# Side-chain changes in a nanobody designed against an ArsR-family regulator

The target is an ArsR-family transcriptional regulator from Corynebacterium.

Target sequence: MPSAVLADAQNHKASQLFKILGDPTRLHLLYLIANETRSRLCCVDLSESLNISAPTVTHHMKKLEAVNLVFRRKHGKWTFYEVNRTEFNKINKLVNTL

Starting nanobody (the binder), numbered sequentially along the chain: QVQLVESGGGLVQAGGSLRLSCAASGSTFSDYNMGWYRQAPGKQRDFLAIIGSKHMTYYADSVKGRFTISRDNAKNTAYLQMNSLKVEDTAVYYCAASEYGRGGDLYWGQGTQVTVSS

Computed backbone of the complex, before any changes:
Amino acid sequence: MPSAVLADAQNHKASQLFKILGDPTRLHLLYLIANETRSRLCCVDLSESLNISAPTVTHHMKKLEAVNLVFRRKHGKWTFYEVNRTEFNKINKLVNTL
Amino acid sequence: QVQLVESGGGLVQAGGSLRLSCAASGSTFSDYNMGWYRQAPGKQRDFLAIIGSKHMTYYADSVKGRFTISRDNAKNTAYLQMNSLKVEDTAVYYCAASEYGRGGDLYWGQGTQVTVSS
């Protein structure tokens, strides 16, 4: 049964996601990671692509990680980032119902 | 396929300095991020530093401020300058290379031993 009103927990979660996405640098980072299918982008890759420091990249990635929009992954001793497509698809579905 | 050869390892007193070199061949050097790792006896191989082709860098907390990674794209060479060396820095040091977006698909050198004596 479709609902016209989000549950309180779902509404709070969506609000957090939109607040985190409301930063131009985080949007650029998320877009870059999402468009590199099967890529393993590390902080130096992102740093060079956007011409921002690695600490700045790490700062933004922690915020995206905290709301489950990205995963911090390891491949051997290498750390990289991956989009949580399941969580992102929930946002897409919400937006499409508006 | 890129080939990597480390040099510059050796014995050094604690508090001293050492510069490692990593010569790359067999591929276009500017396509690669260059990194340094180390492995002490009985330990896993640990990340130290990485530098991209545009010279952006990232360091492990354990070496930040003491180690400096650099590269000379004209000479196809990466470097690790190690200052204020400690006995705990004793390890085999490995150069590594990875293409943009292929993190963890690393090409490795053979390693060079660094021994820090007290």
């Amino acid at each position: 049964m479709p609902s016209a009103v989000l549950a309180d927990a779902q509404n709070h979660k969506a609000s957090q996601l939109f607040k985190i996405l409301g930063d131009p640098t985080r949007l650029h980072l998320l877009y870059l990671i999402a468009n590199e299918t099967r890529s393993r982008l590390c902080c130096v890759d992102l740093s060079e692509s956007l011409n921002i420091s690695a600490p700045t990249v790490t700062h933004h990635m922690k915020k995206l990680e905290a709301v489950n929009l990205v995963f911090r992954r390891k491949h051997g001793k290498w750390t990289f980032y991956e989009v949580n497509r399941t969580e992102f698809n929930k946002i897409n579905k919400l937006v499409n119902t508006l | 396929q890129v080939q990597l050869v480390e040099s510059g390892g050796g014995l050094v007193q604690a508090g001293g300095s050492l510069r490692l070199s990593c010569a790359a061949s067999g591929s276009t050097f500017s396509d690669y991020n260059m990194g340094w790792y180390r492995q002490a006896p009985g330990k896993q191989r640990d990340f130290l530093a990485i530098i991209g082709s545009k010279h952006m860098t990232y360091y492990a907390d354990s070496v930040k401020g003491r180690f400096t990674i650099s590269r000379d794209n004209a000479k196809n060479t990466a470097y690790l300058q190690m200052n204020s060396l400690k006995v705990e820095d004793t390890a085999v040091y490995y150069c590594a290379a990875s293409e943009y977006g292929r993190g963890g698909d690393l090409y490795w050198g053979q390693g060079t031993q660094v021994t820090v004596s007290s």

All structures, and all gains, losses or ties described here, are estimated by computation rather than measured.

## Arg102Gln and Gly104Val

With both changes in the binder's CDR3, predicted binding is reduced relative to the starting sequence, which remains the working design. Gln102 removes a positive charge near target Arg40 but makes little contact. Gly104 offered its backbone to target His75, whereas Val104 packs against Arg40, His75 and Phe80. Binder Asp105 loses its salt bridge to Arg40, and Gly103 a hydrogen bond to it, which may outweigh the added packing.

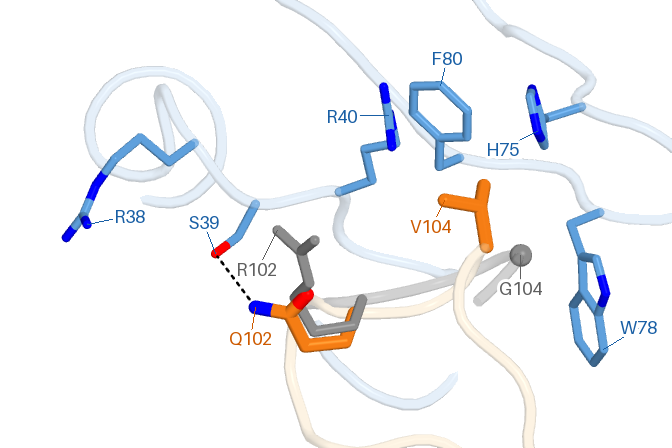
Gly104Val and Arg102Gln near target Arg40, His75 and Phe80, with old side chains gray, new ones orange and target residues blue. Dashes in these pictures mark polar contacts in a single prediction; the text counts only contacts that most of the models share.

## Gly52Lys, Tyr58Phe and Leu106Tyr

This variant comes out far behind in the prediction, with no reliable placement on the target. In CDR2, Gly52 grazes target Val44 and Glu48, while Tyr58 rests on Cys43 and Ala54. CDR3's Leu106 lies against target Trp78. A long lysine may not fit where glycine sat, although any of the three changes could be responsible.

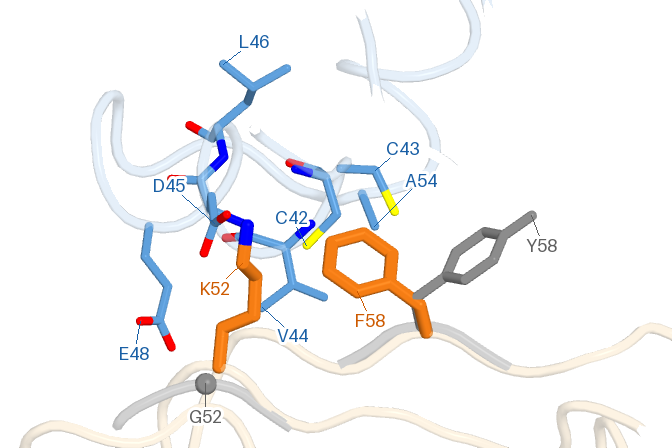
Tyr58Phe and Gly52Lys, overlaid on the working design's pose, near target Cys43, Val44, Glu48 and Ala54.

## Ile50Tyr, Gly103Asp and Asp105Tyr

Computed binding goes down sharply, and the complex becomes uncertain. CDR2's Ile50 covers target Val44 and Trp78, where a tyrosine ring may be too large. In CDR3, Gly103 pairs backbone to backbone with target Arg40, and Asp105 bonds to Arg40 and His75. Moving the acid to position 103 evidently does not rescue this combination.

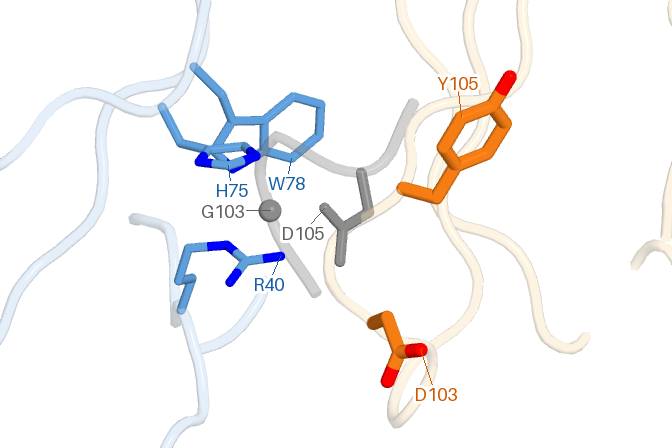
Gly103Asp and Asp105Tyr, overlaid on the working design's pose, beside target Arg40, His75 and Trp78.

## Met56Asn and Gly104Glu

The predicted effect is strongly negative, leaving no dependable binding mode. CDR2's Met56 lies across target Ser47, Glu48 and Asn51, a surface that the shorter, polar asparagine probably covers less well. Glutamate adds bulk and charge where the Gly104 backbone meets target His75.

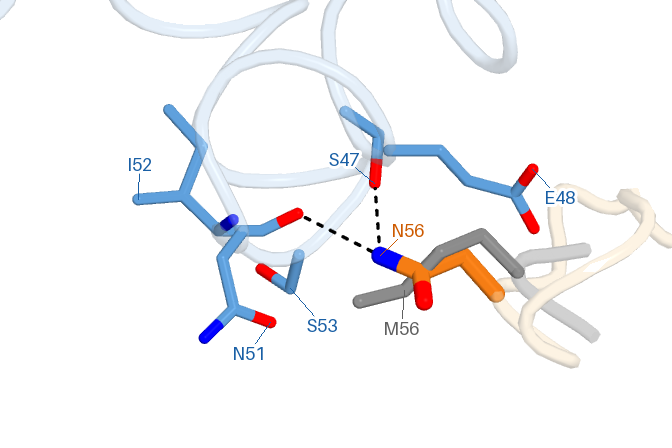
Met56Asn beside target Ser47, Glu48 and Asn51.

## Gly52Asn, Gly103Val and Asp105Ala

These changes are expected to hurt greatly, and no convincing complex emerges. Asparagine enlarges position 52 next to target Val44 and Glu48. Valine restricts a backbone that, as glycine, paired with target Arg40, and alanine cannot reproduce the salt bridge of Asp105. Their separate costs are unknown.

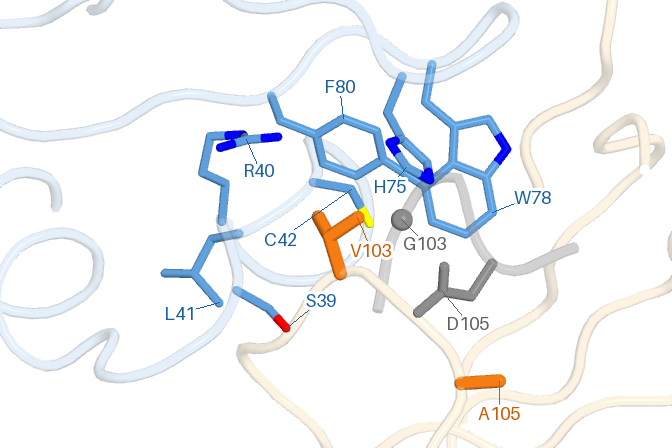
Gly103Val and Asp105Ala near target Arg40, His75 and Phe80.

## Gly101Trp and Gly103Trp

Predicted binding is greatly reduced, and the binder's position is unresolved. Both CDR3 glycines pair with the backbone of target Arg40, and Gly101 also bonds to target Asp45. Such pairing needs a close approach, which two large indole rings plausibly obstruct.

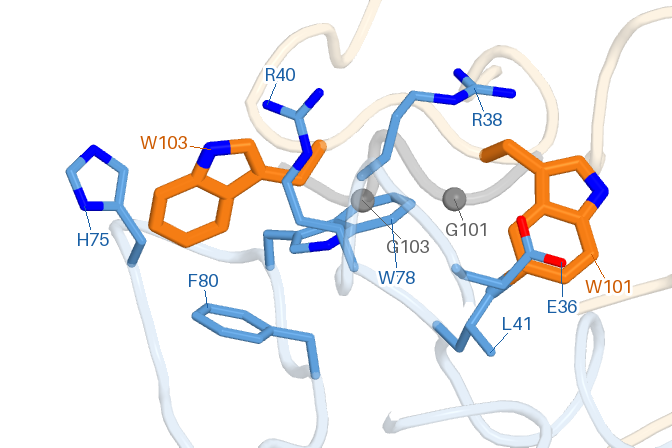
Gly101Trp and Gly103Trp near target Glu36, Arg40, Leu41 and His75.

## Gly52His and Gly101Leu

The pair falls far behind the working design in the prediction and yields no trustworthy pose. Histidine puts a ring in the apparently narrow space by target Val44 and Glu48. Leucine adds a side chain where Gly101 approached target Arg40 and Asp45. Crowding at either site is possible.

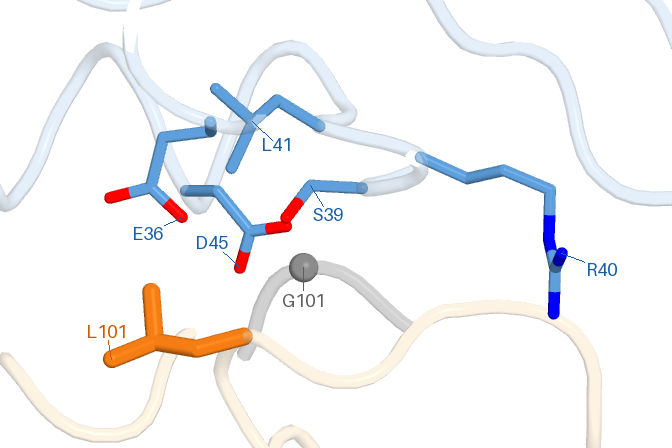
Gly101Leu, overlaid on the working design's pose, near target Arg40, Leu41 and Asp45.

## Met56Asp and Tyr58Phe

Computed binding drops steeply with these CDR2 changes, and the docking is unreliable. Aspartate replaces the methionine lying on target Glu48, so it may both shorten the contact and introduce repulsion. Phenylalanine removes only the hydroxyl from the ring on target Cys43 and Ala54, seemingly the milder change.

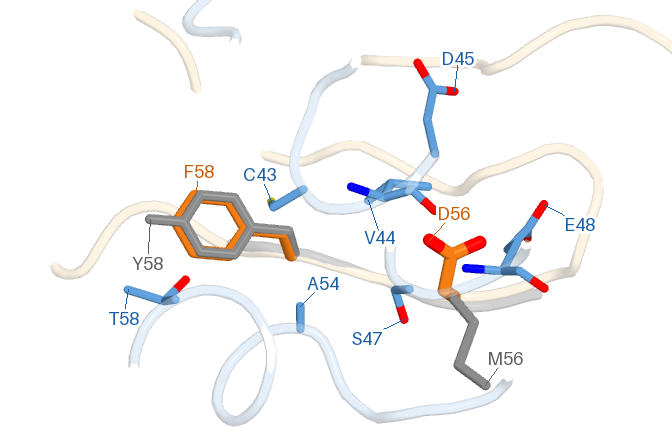
Met56Asp and Tyr58Phe, overlaid on the working design's pose, near target Cys43, Ser47, Glu48 and Ala54.

## Met56Arg, Tyr100Lys and Gly101Thr

The predicted effect is negative. Arg56 keeps methionine's contacts, reaches target Ile52 and hydrogen-bonds to target Asn51. CDR3's Tyr100 had bonded to target Glu36 and Ser49 and packed against Glu36, Leu41 and Asp45; Lys100 instead forms a salt bridge with Glu48. Thr101 has no lasting contact, and both Gly103's backbone pairing and Asp105's salt bridge with target Arg40 disappear. Loosening CDR3 probably costs more than CDR2 gains.

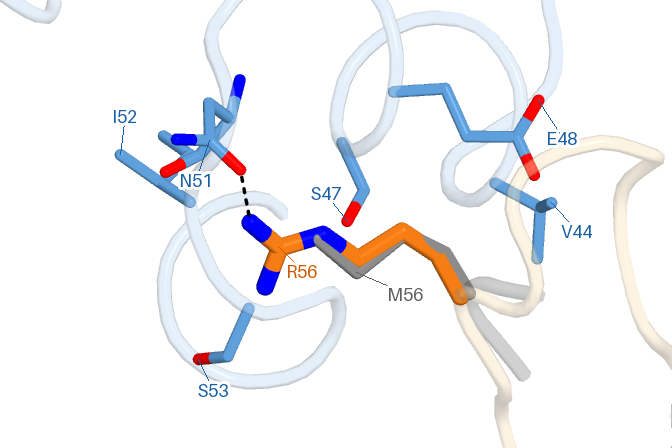
Met56Arg beside target Ser47, Glu48, Asn51 and Ile52.

## His55Arg and Gly101Tyr

This combination is expected to hurt severely, with no credible placement of the binder. CDR2's His55 bonds to target Glu48 through its backbone, which arginine could in principle also do. Suspicion therefore leans toward the bulky tyrosine where Gly101 met target Arg40 and Asp45.

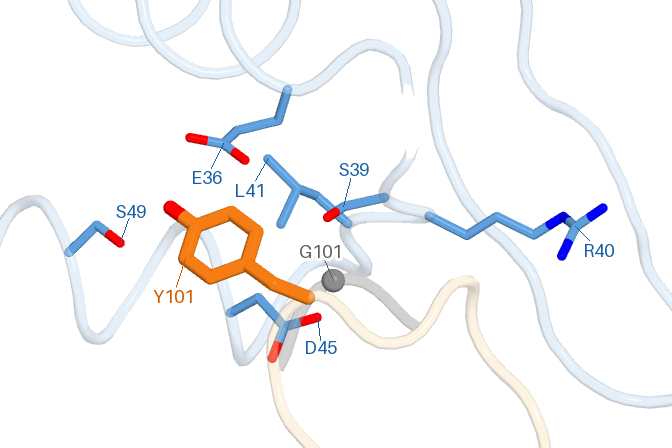
Gly101Tyr near target Glu36, Arg40, Leu41 and Asp45.

## Met56Ile and Tyr100Phe

Here predicted binding is reduced. Ile56 retains target Ser47 and Glu48 but no longer reaches Asn51. Phe100 still packs against target Leu41 and Asp45 but, lacking a hydroxyl, gives up the bonds to Glu36 and Ser49. Binder Tyr58 also leaves target Cys43. The interface appears to shed contacts without replacing them.

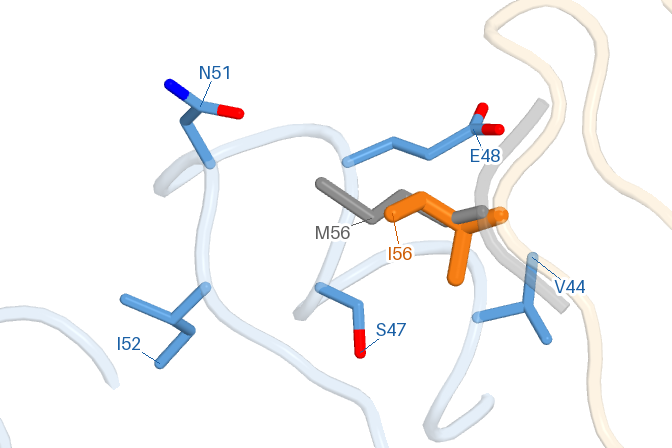
Met56Ile beside target Ser47, Glu48 and Asn51.

## Gly52Tyr, Lys54Arg and Tyr58Phe

Computed binding goes down a long way, and no clear pose is found. Arginine preserves the charge of CDR2's Lys54, which lies against target Glu48, and phenylalanine preserves the ring at 58. The drastic change is tyrosine at 52, again suggesting little room beside target Val44 and Glu48.

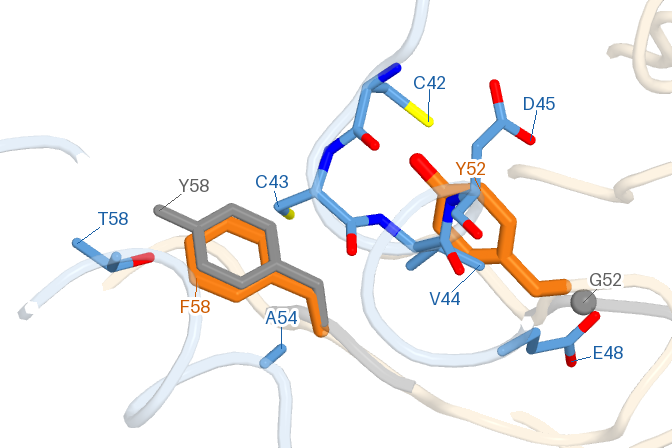
Tyr58Phe and Gly52Tyr, overlaid on the working design's pose, near target Cys43, Val44, Glu48 and Ala54.

## Asn33Leu and Gly104Leu

The variant comes out far behind in the prediction, without a settled binding mode. Leucine cannot supply the hydrogen bond that CDR1's Asn33 makes to target Asp45, and may leave that acid shielded without a partner. The other leucine adds bulk where Gly104 approached target His75.

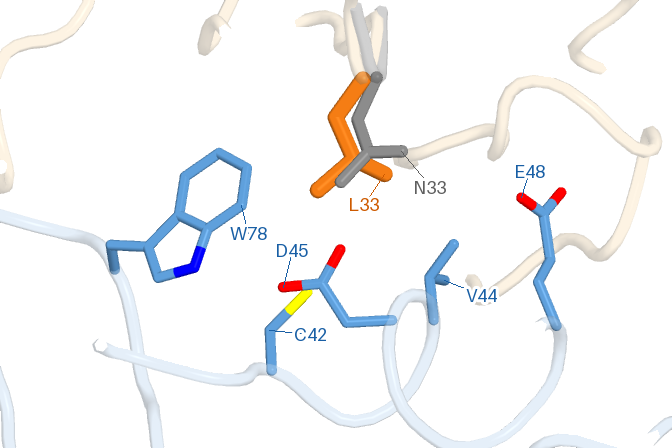
Asn33Leu, overlaid on the working design's pose, near target Val44, Asp45 and Trp78.

## Tyr58Val, Gly101Lys and Gly104Val

The predicted effect is strongly negative, despite several new contacts. Val58 adds target Val44 to Cys43 and Ala54, Lys101 forms a salt bridge with target Glu36, and Val104 packs against Arg40, His75 and Phe80. However, neither 101 nor 103 now pairs with the Arg40 backbone, and binder Tyr100 leaves Leu41. The new side-chain contacts seem a poor substitute for that pairing.

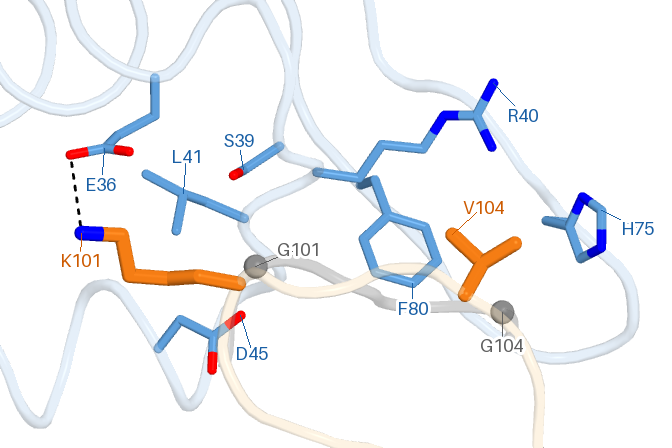
Gly101Lys and Gly104Val near target Glu36, Arg40, His75 and Phe80.

## Ile50Glu, Gly101Leu and Leu106Gln

Predicted binding is much reduced, and the arrangement of the complex is doubtful. Ile50 and Leu106 both rest on target Trp78, so glutamate and glutamine put polar groups against a largely nonpolar surface. Leu101 may again disturb the backbone contact with target Arg40.

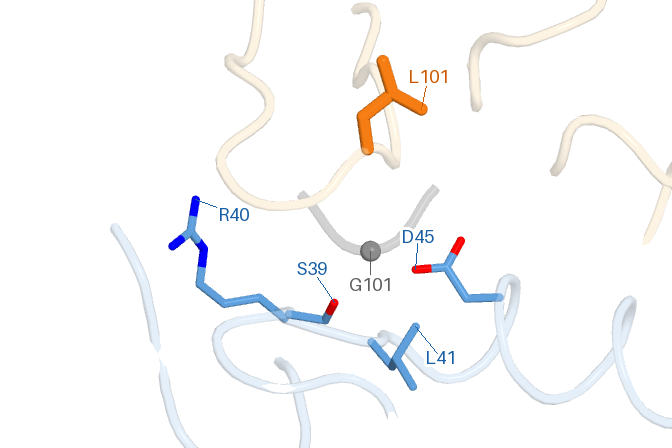
Gly101Leu, overlaid on the working design's pose, beside target Ser39, Arg40, Leu41 and Asp45.

## Ile50Val, Tyr58Leu and Tyr100Arg

This variant comes out ahead in the prediction and becomes the working design. The binder shifts on the target. The smaller Val50 still covers target Val44 and Trp78, while Leu58 keeps Ala54 and trades Cys43 for Pro55 and Lys77. Arg100 gives up tyrosine's contacts and only brushes target Asp45.

In the new pose, binder Asn33 packs against Trp78, and framework Tyr37 packs against target His75 and bonds to its backbone. Binder Arg102 moves away from the like-charged target Arg40, though Gly101 loses its backbone pairing and Gly103 a hydrogen bond there. Smaller side chains at 50 and 58 may allow a better fit around Trp78, but no single change can be credited.

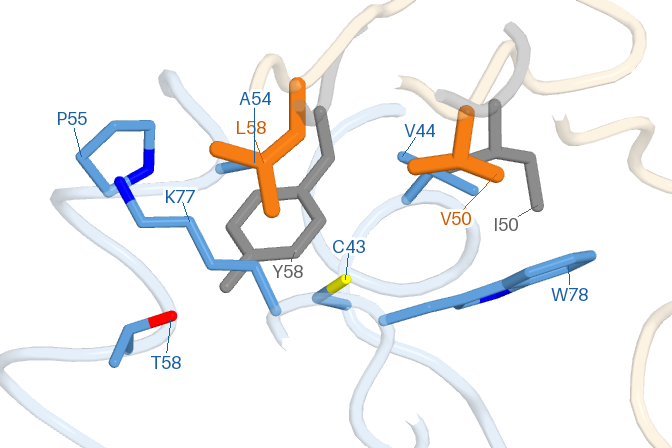
Tyr58Leu and Ile50Val near target Val44, Ala54, Pro55, Lys77 and Trp78.

## Asn33Ser and Gly101Val

Computed binding goes up again, and both changes join the working design. Ser33 keeps the hydrogen bond to target Asp45 and the contact with Trp78, releasing Val44. Val101 exchanges glycine's bond to Asp45 for restored backbone pairing with target Arg40. Binder Gly103 regains its bond to Arg40, Arg100 settles against Asp45, and the Tyr59 backbone bonds to target Lys77, while Met56 leaves Asn51.

Valine may steady the loop in this shifted pose. Position 101 can therefore carry a side chain, although the similarly shaped threonine made no lasting contact in the earlier setting.

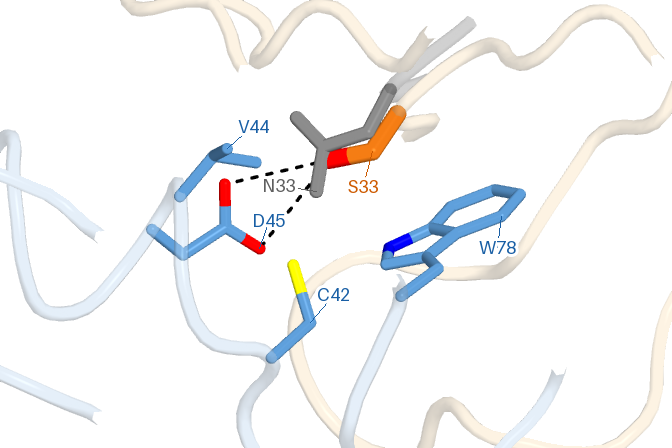
Asn33Ser beside target Val44, Asp45 and Trp78.

## Ile51Arg and Gly52Arg

These CDR2 changes are expected to hurt badly and give no reliable complex, so they are not kept. Ile51 only grazes target Val44, and Gly52 lies near Val44, Asp45 and Glu48. Although the acids might attract arginine, two long side chains probably cannot be accommodated here.

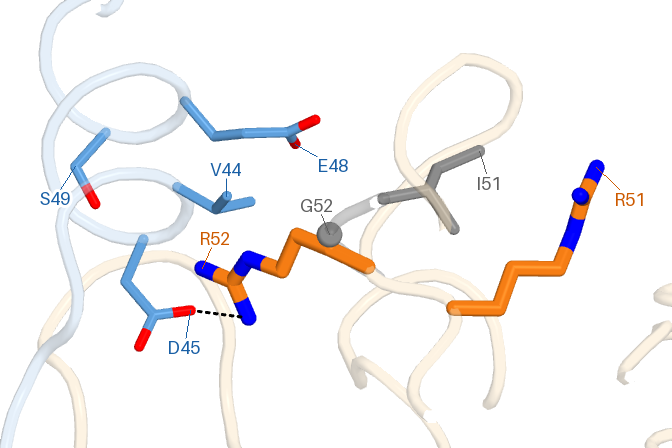
Gly52Arg and Ile51Arg near target Val44, Asp45 and Glu48.

## What the predictions favor against this target

The best design carries Asn33Ser, Ile50Val, Tyr58Leu, Tyr100Arg and Gly101Val. Its predicted binding is improved over the start, and its interface is modelled with moderate confidence.

Final sequence: QVQLVESGGGLVQAGGSLRLSCAASGSTFSDYSMGWYRQAPGKQRDFLAVIGSKHMTLYADSVKGRFTISRDNAKNTAYLQMNSLKVEDTAVYYCAASERVRGGDLYWGQGTQVTVSS

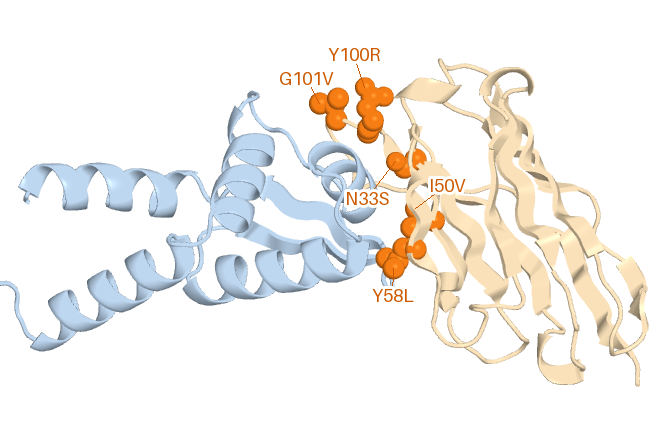
The whole final complex, with the target pale blue, the binder pale orange and side chains that differ from the start as orange spheres.

The predictions favor nonpolar cover for target Trp78 and its neighbors, supplied by binder Val50, Leu106 and framework Tyr37 and Phe47, with Leu58 against target Ala54 and Lys77. They favor a small hydrogen-bonding residue at binder position 33 for target Asp45. The backbone of binder residues 54 to 56 holds target Glu48, with methionine at 56 lying across Ser47 and Glu48.

In CDR3, the favored arrangement pairs the backbones of Val101 and Gly103 with target Arg40 and offers that of Gly104 to Arg73 and His75. Acids meet the target's basic residues, with binder Asp105 at Arg73 and Asp61 at Lys77.

The predictions argue against replacing the glycines at binder positions 52, 103 and 104, placing large side chains at 101 or short polar ones at 56, and making 50 and 106 polar. Because every variant combines changes, these preferences are inferred from patterns, and the effect of any one change remains untested.